A loop tryptophan near the C-terminus is the landmark of this site, sitting among leucines and arginines on a carboxymuconolactone decarboxylase-like domain-containing protein from Myxococcales.

Target sequence: MSRISIPTADTAPAATRPVLQTLQRKLGRVPNLYATIGHSPGALQSMLAWEEALSRSRTISRREREQLNLHVSELNGCGYCISAHSAIGKSLGLSEQDIEAARVGAGANARENAILALARRVVRTGGHGAGGELVRAREAGLSEAEVVDVIAAVSLRSFTNAVAVIAQTELDWPKAPALPEA

Starting minibinder, 66 residues in three helices: SPDEEFAEEFERKLNELLANPKEKNPKLLKEIEEMYAELGKIKEGSYIMDVLFGISYVQIEEYNAN

Backbone model:
Amino acid sequence: MSRISIPTADTAPAATRPVLQTLQRKLGRVPNLYATIGHSPGALQSMLAWEEALSRSRTISRREREQLNLHVSELNGCGYCISAHSAIGKSLGLSEQDIEAARVGAGANARENAILALARRVVRTGGHGAGGELVRAREAGLSEAEVVDVIAAVSLRSFTNAVAVIAQTELDWPKAPALPEA
Amino acid sequence: SPDEEFAEEFERKLNELLANPKEKNPKLLKEIEEMYAELGKIKEGSYIMDVLFGISYVQIEEYNAN
Repeated sequence: MSRISIPTADTAPAATRPVLQTLQRKLGRVPNLYATIGHSPGALQSMLAWEEALSRSRTISRREREQLNLHVSELNGCGYCISAHSAIGKSLGLSEQDIEAARVGAGANARENAILALARRVVRTGGHGAGGELVRAREAGLSEAEVVDVIAAVSLRSFTNAVAVIAQTELDWPKAPALPEA
Repeated sequence: SPDEEFAEEFERKLNELLANPKEKNPKLLKEIEEMYAELGKIKEGSYIMDVLFGISYVQIEEYNAN
């Protein structure tokens, strides 16, 4: 049982209802976490708008974004988000090995590793002590805009992670497997 | 937009397939799989489209497991 209710079309705030209708149409269903965020029309609308704007900037690839989403969700201990982004990652062509690696913060090349290292720094310290990660990112070829977008993506994911963890949102994705033991 | 219209058509076809989960429809499944592959080529980034890819991936996997 979720600790923050999952609103329906009949119980959601009036301003949220058109947003839920749009999600139902585009996705075929409303993910439980989005519905939960929809208790606050402002939080839901802002989150969706920010996610969309960030995606349209085309700085971070779909693969890189999902790797970041997986790592941040693992660091924050969000089982819901790990499960959702495992499914999304698979749909984008990430292998089970890619997903396991991303969850522990490993990418396939210098750029991906620099993105994940920067993301981890933001989660762990809020950005304090990031000089090495910033140098690494620049040496891997990240632009100023890409660096800012990595930071923005971490903030967005951390928000949804926190809502899901606090709410204990009922999982409506296949449960992600446990990571292999070392 | 044309990408949104394509994605909406994809969702309608997928719902048609899923409405009869025990009835085999290899032609419709093939069409859906081809549309899914074409969705993966859309260059204009959209986060909600990636969520659709994830949901659809799961639905197709569950359909095929039946």

All structures and binding changes here are computational predictions, not observations. Each step mutates the baseline, meaning the best binder so far.

Step 1, Phe53→Trp + Val58→Tyr, gives poorer predicted recognition. In helix 3, Trp53 settles against target Ser91 and Leu92, which phenylalanine only grazes, while position 58 stays on target Pro174. Binder Tyr36 and Ser46 each lose a hydrogen bond, which may outweigh the added packing.

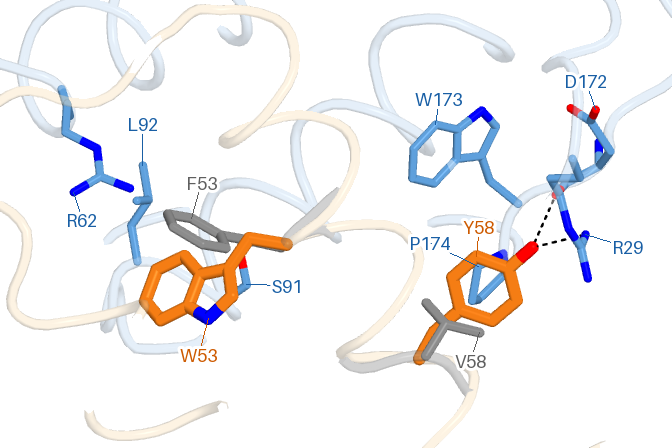
Phe53→Trp + Val58→Tyr near target Ser91, Leu92 and Pro174, with old side chains gray, new ones orange and target residues blue. In every panel, a dashed line is a polar contact in that particular model; the text goes by what most predictions agree on, which may be fewer bonds.

Step 2, Glu8→Lys + Ile55→Thr, reduces modelled engagement. Glu8 in helix 1 normally pairs with target Arg25, and Ile55 in helix 3 covers target Leu27, Arg29 and Trp173. The variant cannot be placed reliably, so charge repulsion and lost nonpolar surface are only plausible explanations.

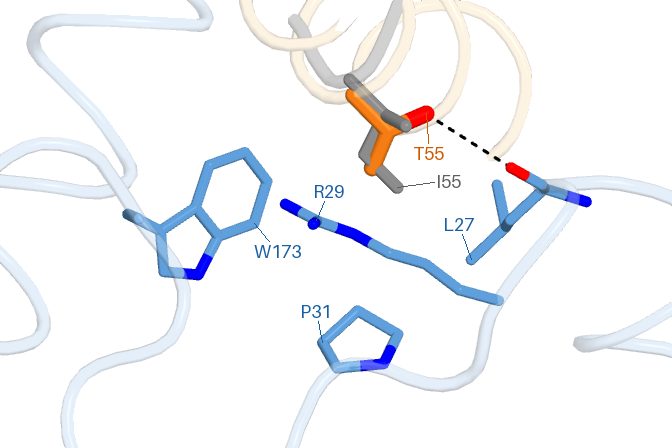
Ile55→Thr beside target Leu27, Arg29 and Trp173.

Step 3, Val58→Met, is predicted to bind about as well as the baseline. Both side chains rest on target Pro174, suggesting room for a longer residue. Valine stays.

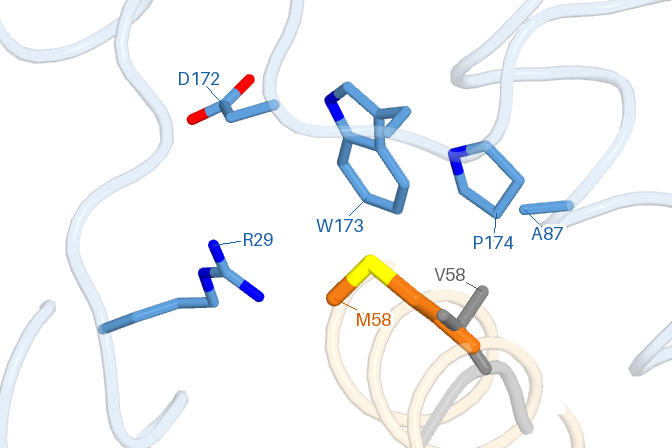
Val58→Met beside target Trp173 and Pro174.

Step 4, Leu52→Glu + Gly54→Gln, is expected to lose much affinity. No dependable pose emerges. In the baseline's helix 3, Leu52 meets target Leu27, and Gly54 lies just off target Ala87, Ile88, Ser91 and Trp173. Charging a greasy contact or crowding that gap could each hurt.

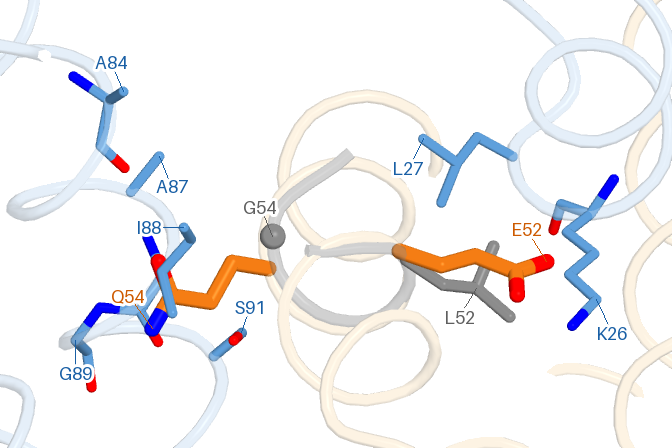
Leu52→Glu + Gly54→Gln overlaid on the earlier pose, near target Leu27, Ala87 and Ile88.

Step 5, Tyr47→Asn + Gly54→Tyr, greatly weakens predicted binding, again without a trustworthy pose. Tyr47, early in helix 3, lies against target Glu51 and Arg65 and hydrogen-bonds to Arg157. Asparagine probably lacks that reach, though bulk at 54 could also be responsible.

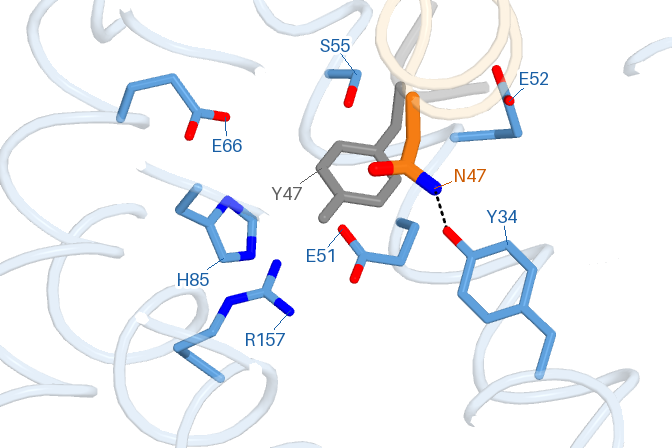
Tyr47→Asn among target Glu51, Glu52 and Arg157.

Step 6, Ile55→His + Val58→Thr, performs worse than the baseline in the model. His55 hydrogen-bonds to target Arg29 and keeps Trp173 but leaves Leu27, while Thr58 retains target Pro174. The new polar bond may not repay the lost hydrophobic contact.

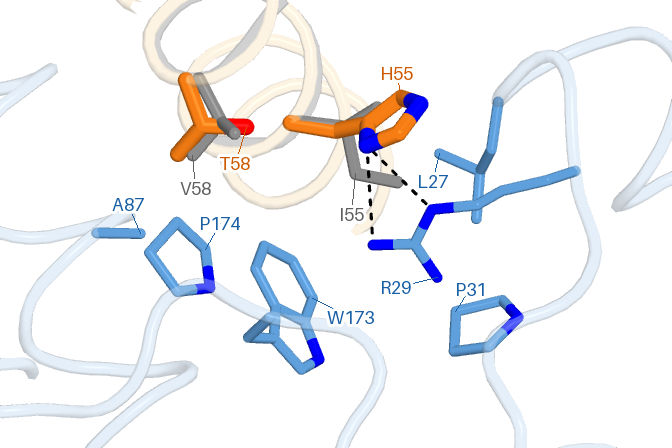
Ile55→His + Val58→Thr near target Leu27, Arg29, Trp173 and Pro174.

Step 7, Glu11→Met + Gly45→Asp, gives far better predicted recognition. In helix 1, position 11 trades a hydrogen bond to the target's Gly28 backbone for nonpolar contact with Leu27. In the loop before helix 3, where glycine offers little, Asp45 lies against target Ser55, Arg58 and Arg62 and forms a salt bridge with Arg58. Either mutation could drive the gain, and both enter the baseline.

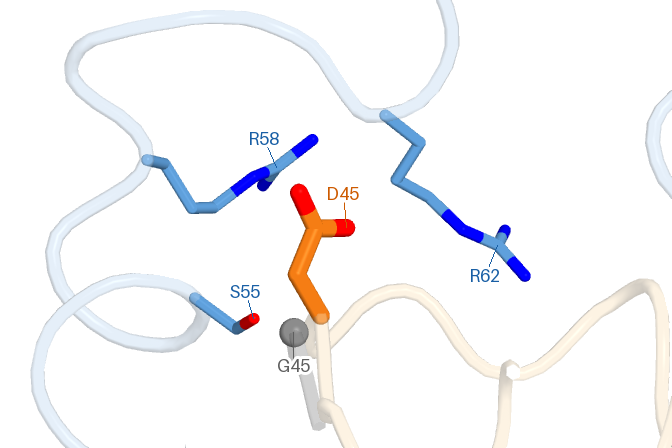
Gly45→Asp beside target Ser55, Arg58 and Arg62.

Step 8, Tyr36→Arg + Asp45→Arg, lowers computed engagement. Position 36 in helix 2 only brushes target Ser91 either way. Arg45 gives up the bridge to target Arg58 and brings positive charge close to Arg62, so repulsion is a likely contributor.

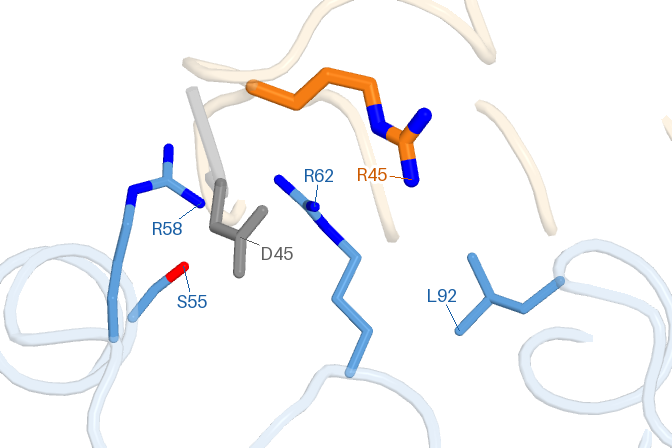
Asp45→Arg near target Arg58 and Arg62.

Step 9, Tyr36→Met + Asp50→His, is predicted to bind more weakly than the baseline. Met36 gains contact with target Ser91, but His50 in helix 3 merely leans on target Arg62, where aspartate forms a salt bridge. That loss may outweigh removing an acid from beside target Glu66. Binder Glu4 and Glu8 also lose their bridges.

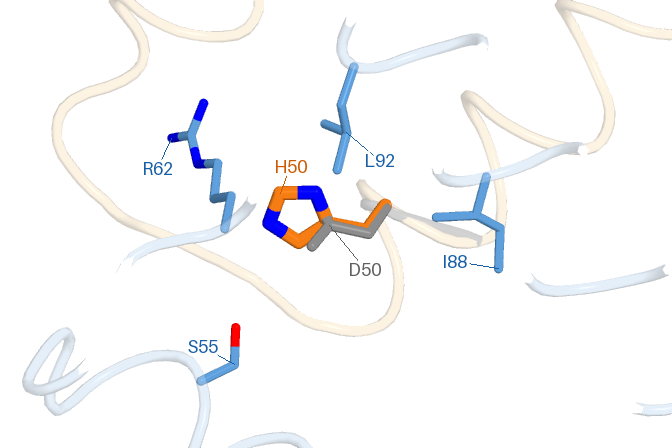
Asp50→His near target Arg62 and Leu92.

Step 10, Asp50→Pro + Val58→Ala, is expected to cost a great deal of affinity. Ala58 still reaches target Pro174, whereas Pro50 loses the bridge to target Arg62 and makes little contact. Proline also lacks a backbone NH and may disturb helix 3.

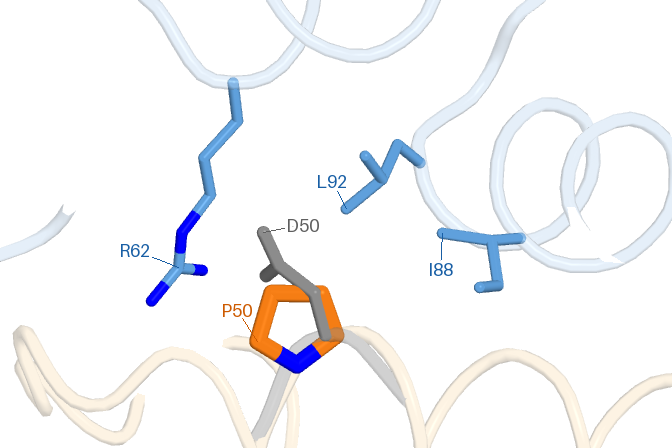
Asp50→Pro near target Arg62, Ile88 and Leu92.

Step 11, Glu8→Tyr, weakens predicted binding. Glutamate's packing and salt bridge with target Arg25 give way to a glancing contact, and binder Glu4 loses its bridge to target Lys26. In this baseline, an acid seems to suit that basic patch better than a ring.

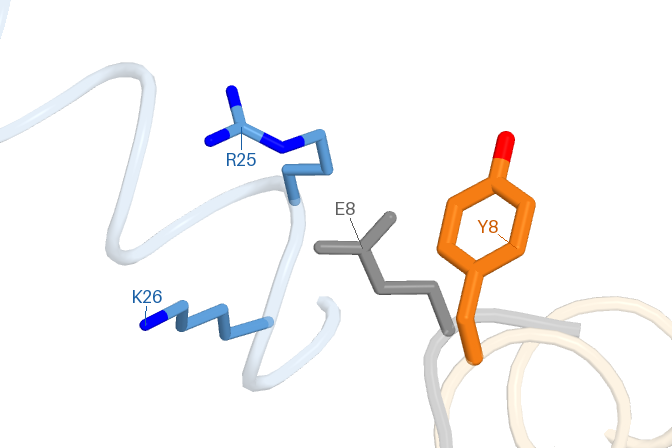
Glu8→Tyr beside target Arg25 and Lys26.

Step 12, Tyr36→Met + Lys43→Phe, performs far better in the model and becomes the baseline. The old residues skim target Ser91 and Arg58, respectively, yet neither Met36 nor the loop residue Phe43 holds a steady contact. Elsewhere, binder Met11 reaches target Lys26 and the binder's Gly40 backbone bonds to target Arg62, while the Glu4 and Glu8 bridges disappear. The contacts do not readily explain so large a gain.

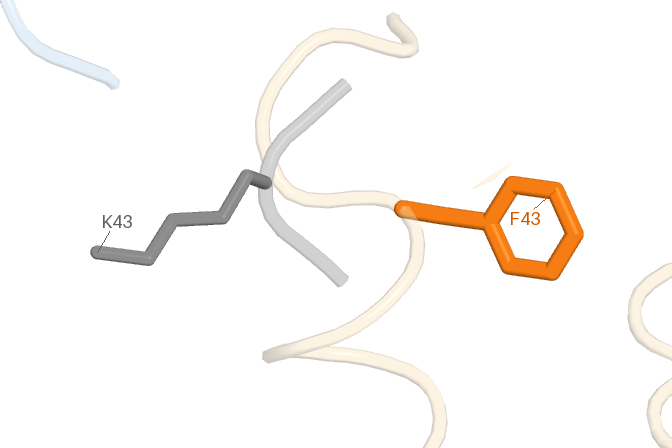
Lys43→Phe with the old binder overlaid on the new pose and no target residue near enough to draw.

Step 13, Gly40→Ile, improves predicted recognition and is carried forward. This helix 2 position keeps its backbone hydrogen bond to target Arg62, and the binder's Phe43 backbone adds another. Binder Tyr47 and Ile48 pick up target His85 and Leu23, respectively. Replacing a flexible glycine may steady the helix and adjoining loop.

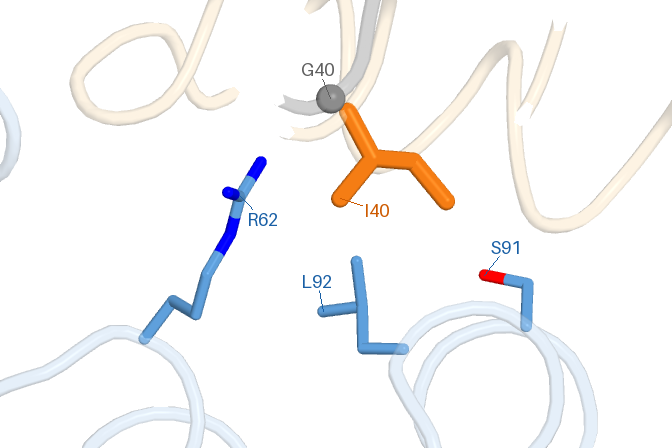
Gly40→Ile near target Arg62, Ser91 and Leu92.

Step 14, Met11→Lys + Ile55→Phe, leaves modelled engagement comparable and is not kept. Both positions let go of target Leu27. In possible compensation, Lys11 hydrogen-bonds to the target backbone at Arg25 and Lys26, and Phe55 adds target Pro31 while holding Arg29 and Trp173.

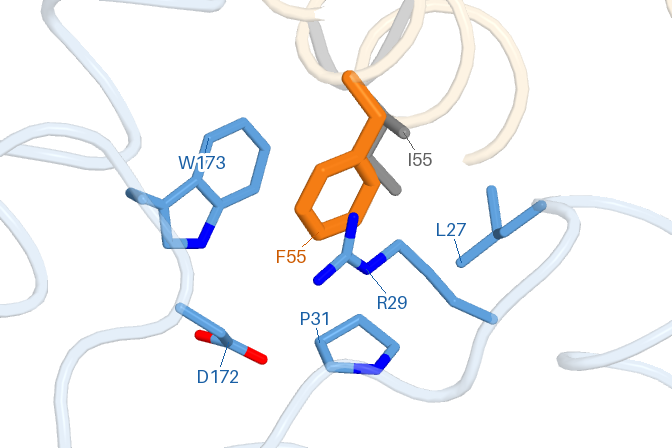
Ile55→Phe among target Leu27, Arg29, Pro31 and Trp173.

Step 15, Asp45→Tyr, is predicted to bind about the same, so aspartate stays. Tyrosine still lies against target Arg58, but the salt bridges to it from binder positions 44 and 45 are gone. Negative charge at 45 therefore looks optional in this baseline.

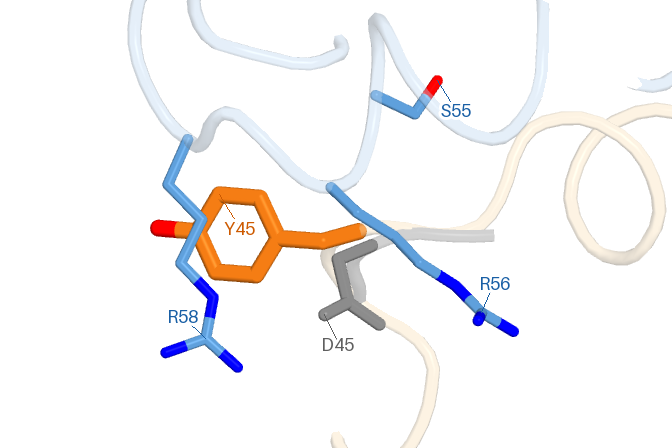
Asp45→Tyr beside target Ser55, Arg56 and Arg58.

Step 16, Gly54→Ile, brings a large expected loss of affinity. Isoleucine presses on target Ala87, Ile88 and Trp173, which glycine scarcely reaches. Meanwhile, binder Tyr47 loses target His85 and Arg157 and bonds to Tyr34 instead. I infer that the added bulk changes how helix 3 seats, which would also fit steps 4 and 5.

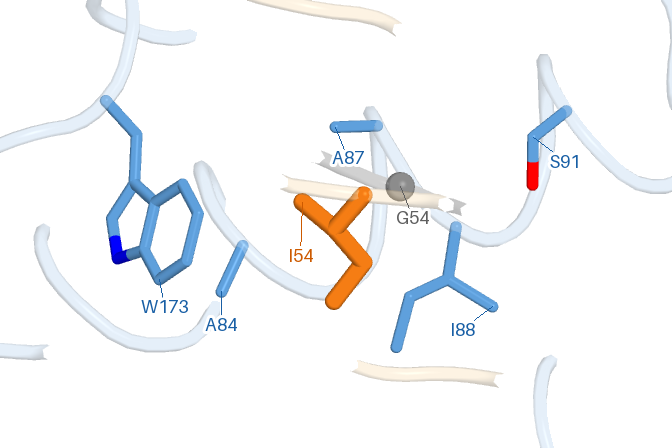
Gly54→Ile among target Ala87, Ile88 and Trp173.

Step 17, Asp45→Trp + Ile55→Gln, sharply weakens computed binding. Trp45 spreads over target Ser55, Arg58, Ser61, Arg62 and Arg65 but forms no salt bridge. Gln55 keeps target Trp173 and bonds to the Arg29 backbone, giving up packing against Leu27 and Arg29. Since tyrosine is tolerated at 45, polarity at 55 is a reasonable suspect, although tryptophan's size may matter too.

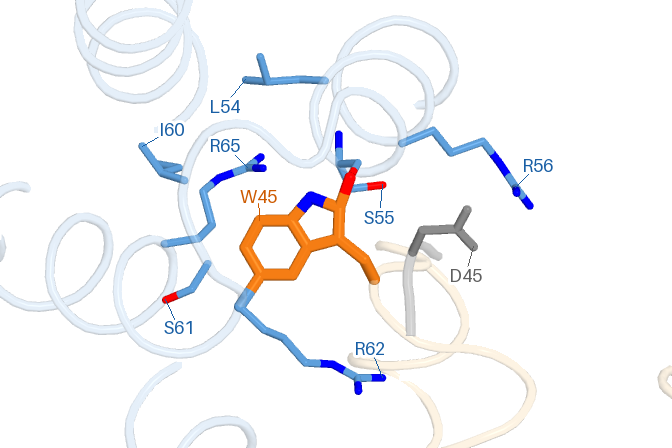
Asp45→Trp near target Ser55, Ser61, Arg62 and Arg65.

Step 18, Tyr47→His + Gly54→Tyr, performs far worse than the baseline in the model. His47 keeps target Glu51 but loses His85 and Arg157, bonding to Tyr34 instead. Tyr54 fills the gap by target Ala87, Ile88 and Trp173. This resembles step 16, so crowding at 54 might be enough to explain it.

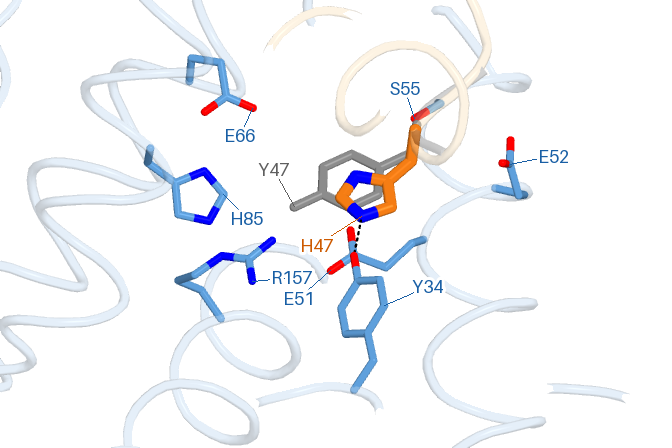
Tyr47→His among target Tyr34, Glu51, His85 and Arg157.

The best design overall comes from step 13 and is predicted to bind far better than the start. It carries Glu11→Met + Tyr36→Met + Gly40→Ile + Lys43→Phe + Gly45→Asp.

Final sequence: SPDEEFAEEFMRKLNELLANPKEKNPKLLKEIEEMMAELIKIFEDSYIMDVLFGISYVQIEEYNAN

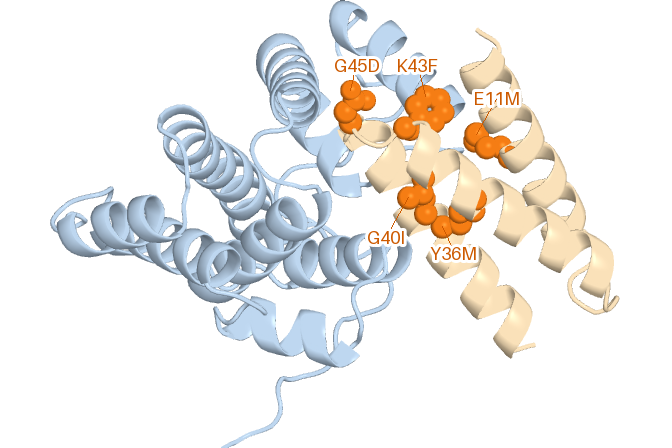
The final complex, with the target pale blue, the binder pale orange and side chains that differ from the start as orange spheres.

For this target, the predictions favor a closely seated helix 3 with a nonpolar face. Binder Ile48, Val51, Leu52 and Ile55 gather around target Leu27, with Val51 and Ile55 also covering Trp173. Keep glycine at 54, tyrosine at 47 to reach target Arg157, and aspartate at 50 to pair with target Arg62. Position 55 appears to prefer a hydrophobic residue, although the evidence at 47, 50, 52 and 55 comes only from paired mutations. Position 58 accepts valine or methionine.

Around that helix, the predictions favor Met11 together with Asp45, Met36 together with Phe43, and isoleucine at 40, where the backbone bonds to target Arg62. Tyrosine also serves at 45. They argue against arginine at 45, proline at 50, polar replacements on the nonpolar face and, most consistently, a bulky side chain at 54, even when it adds contacts.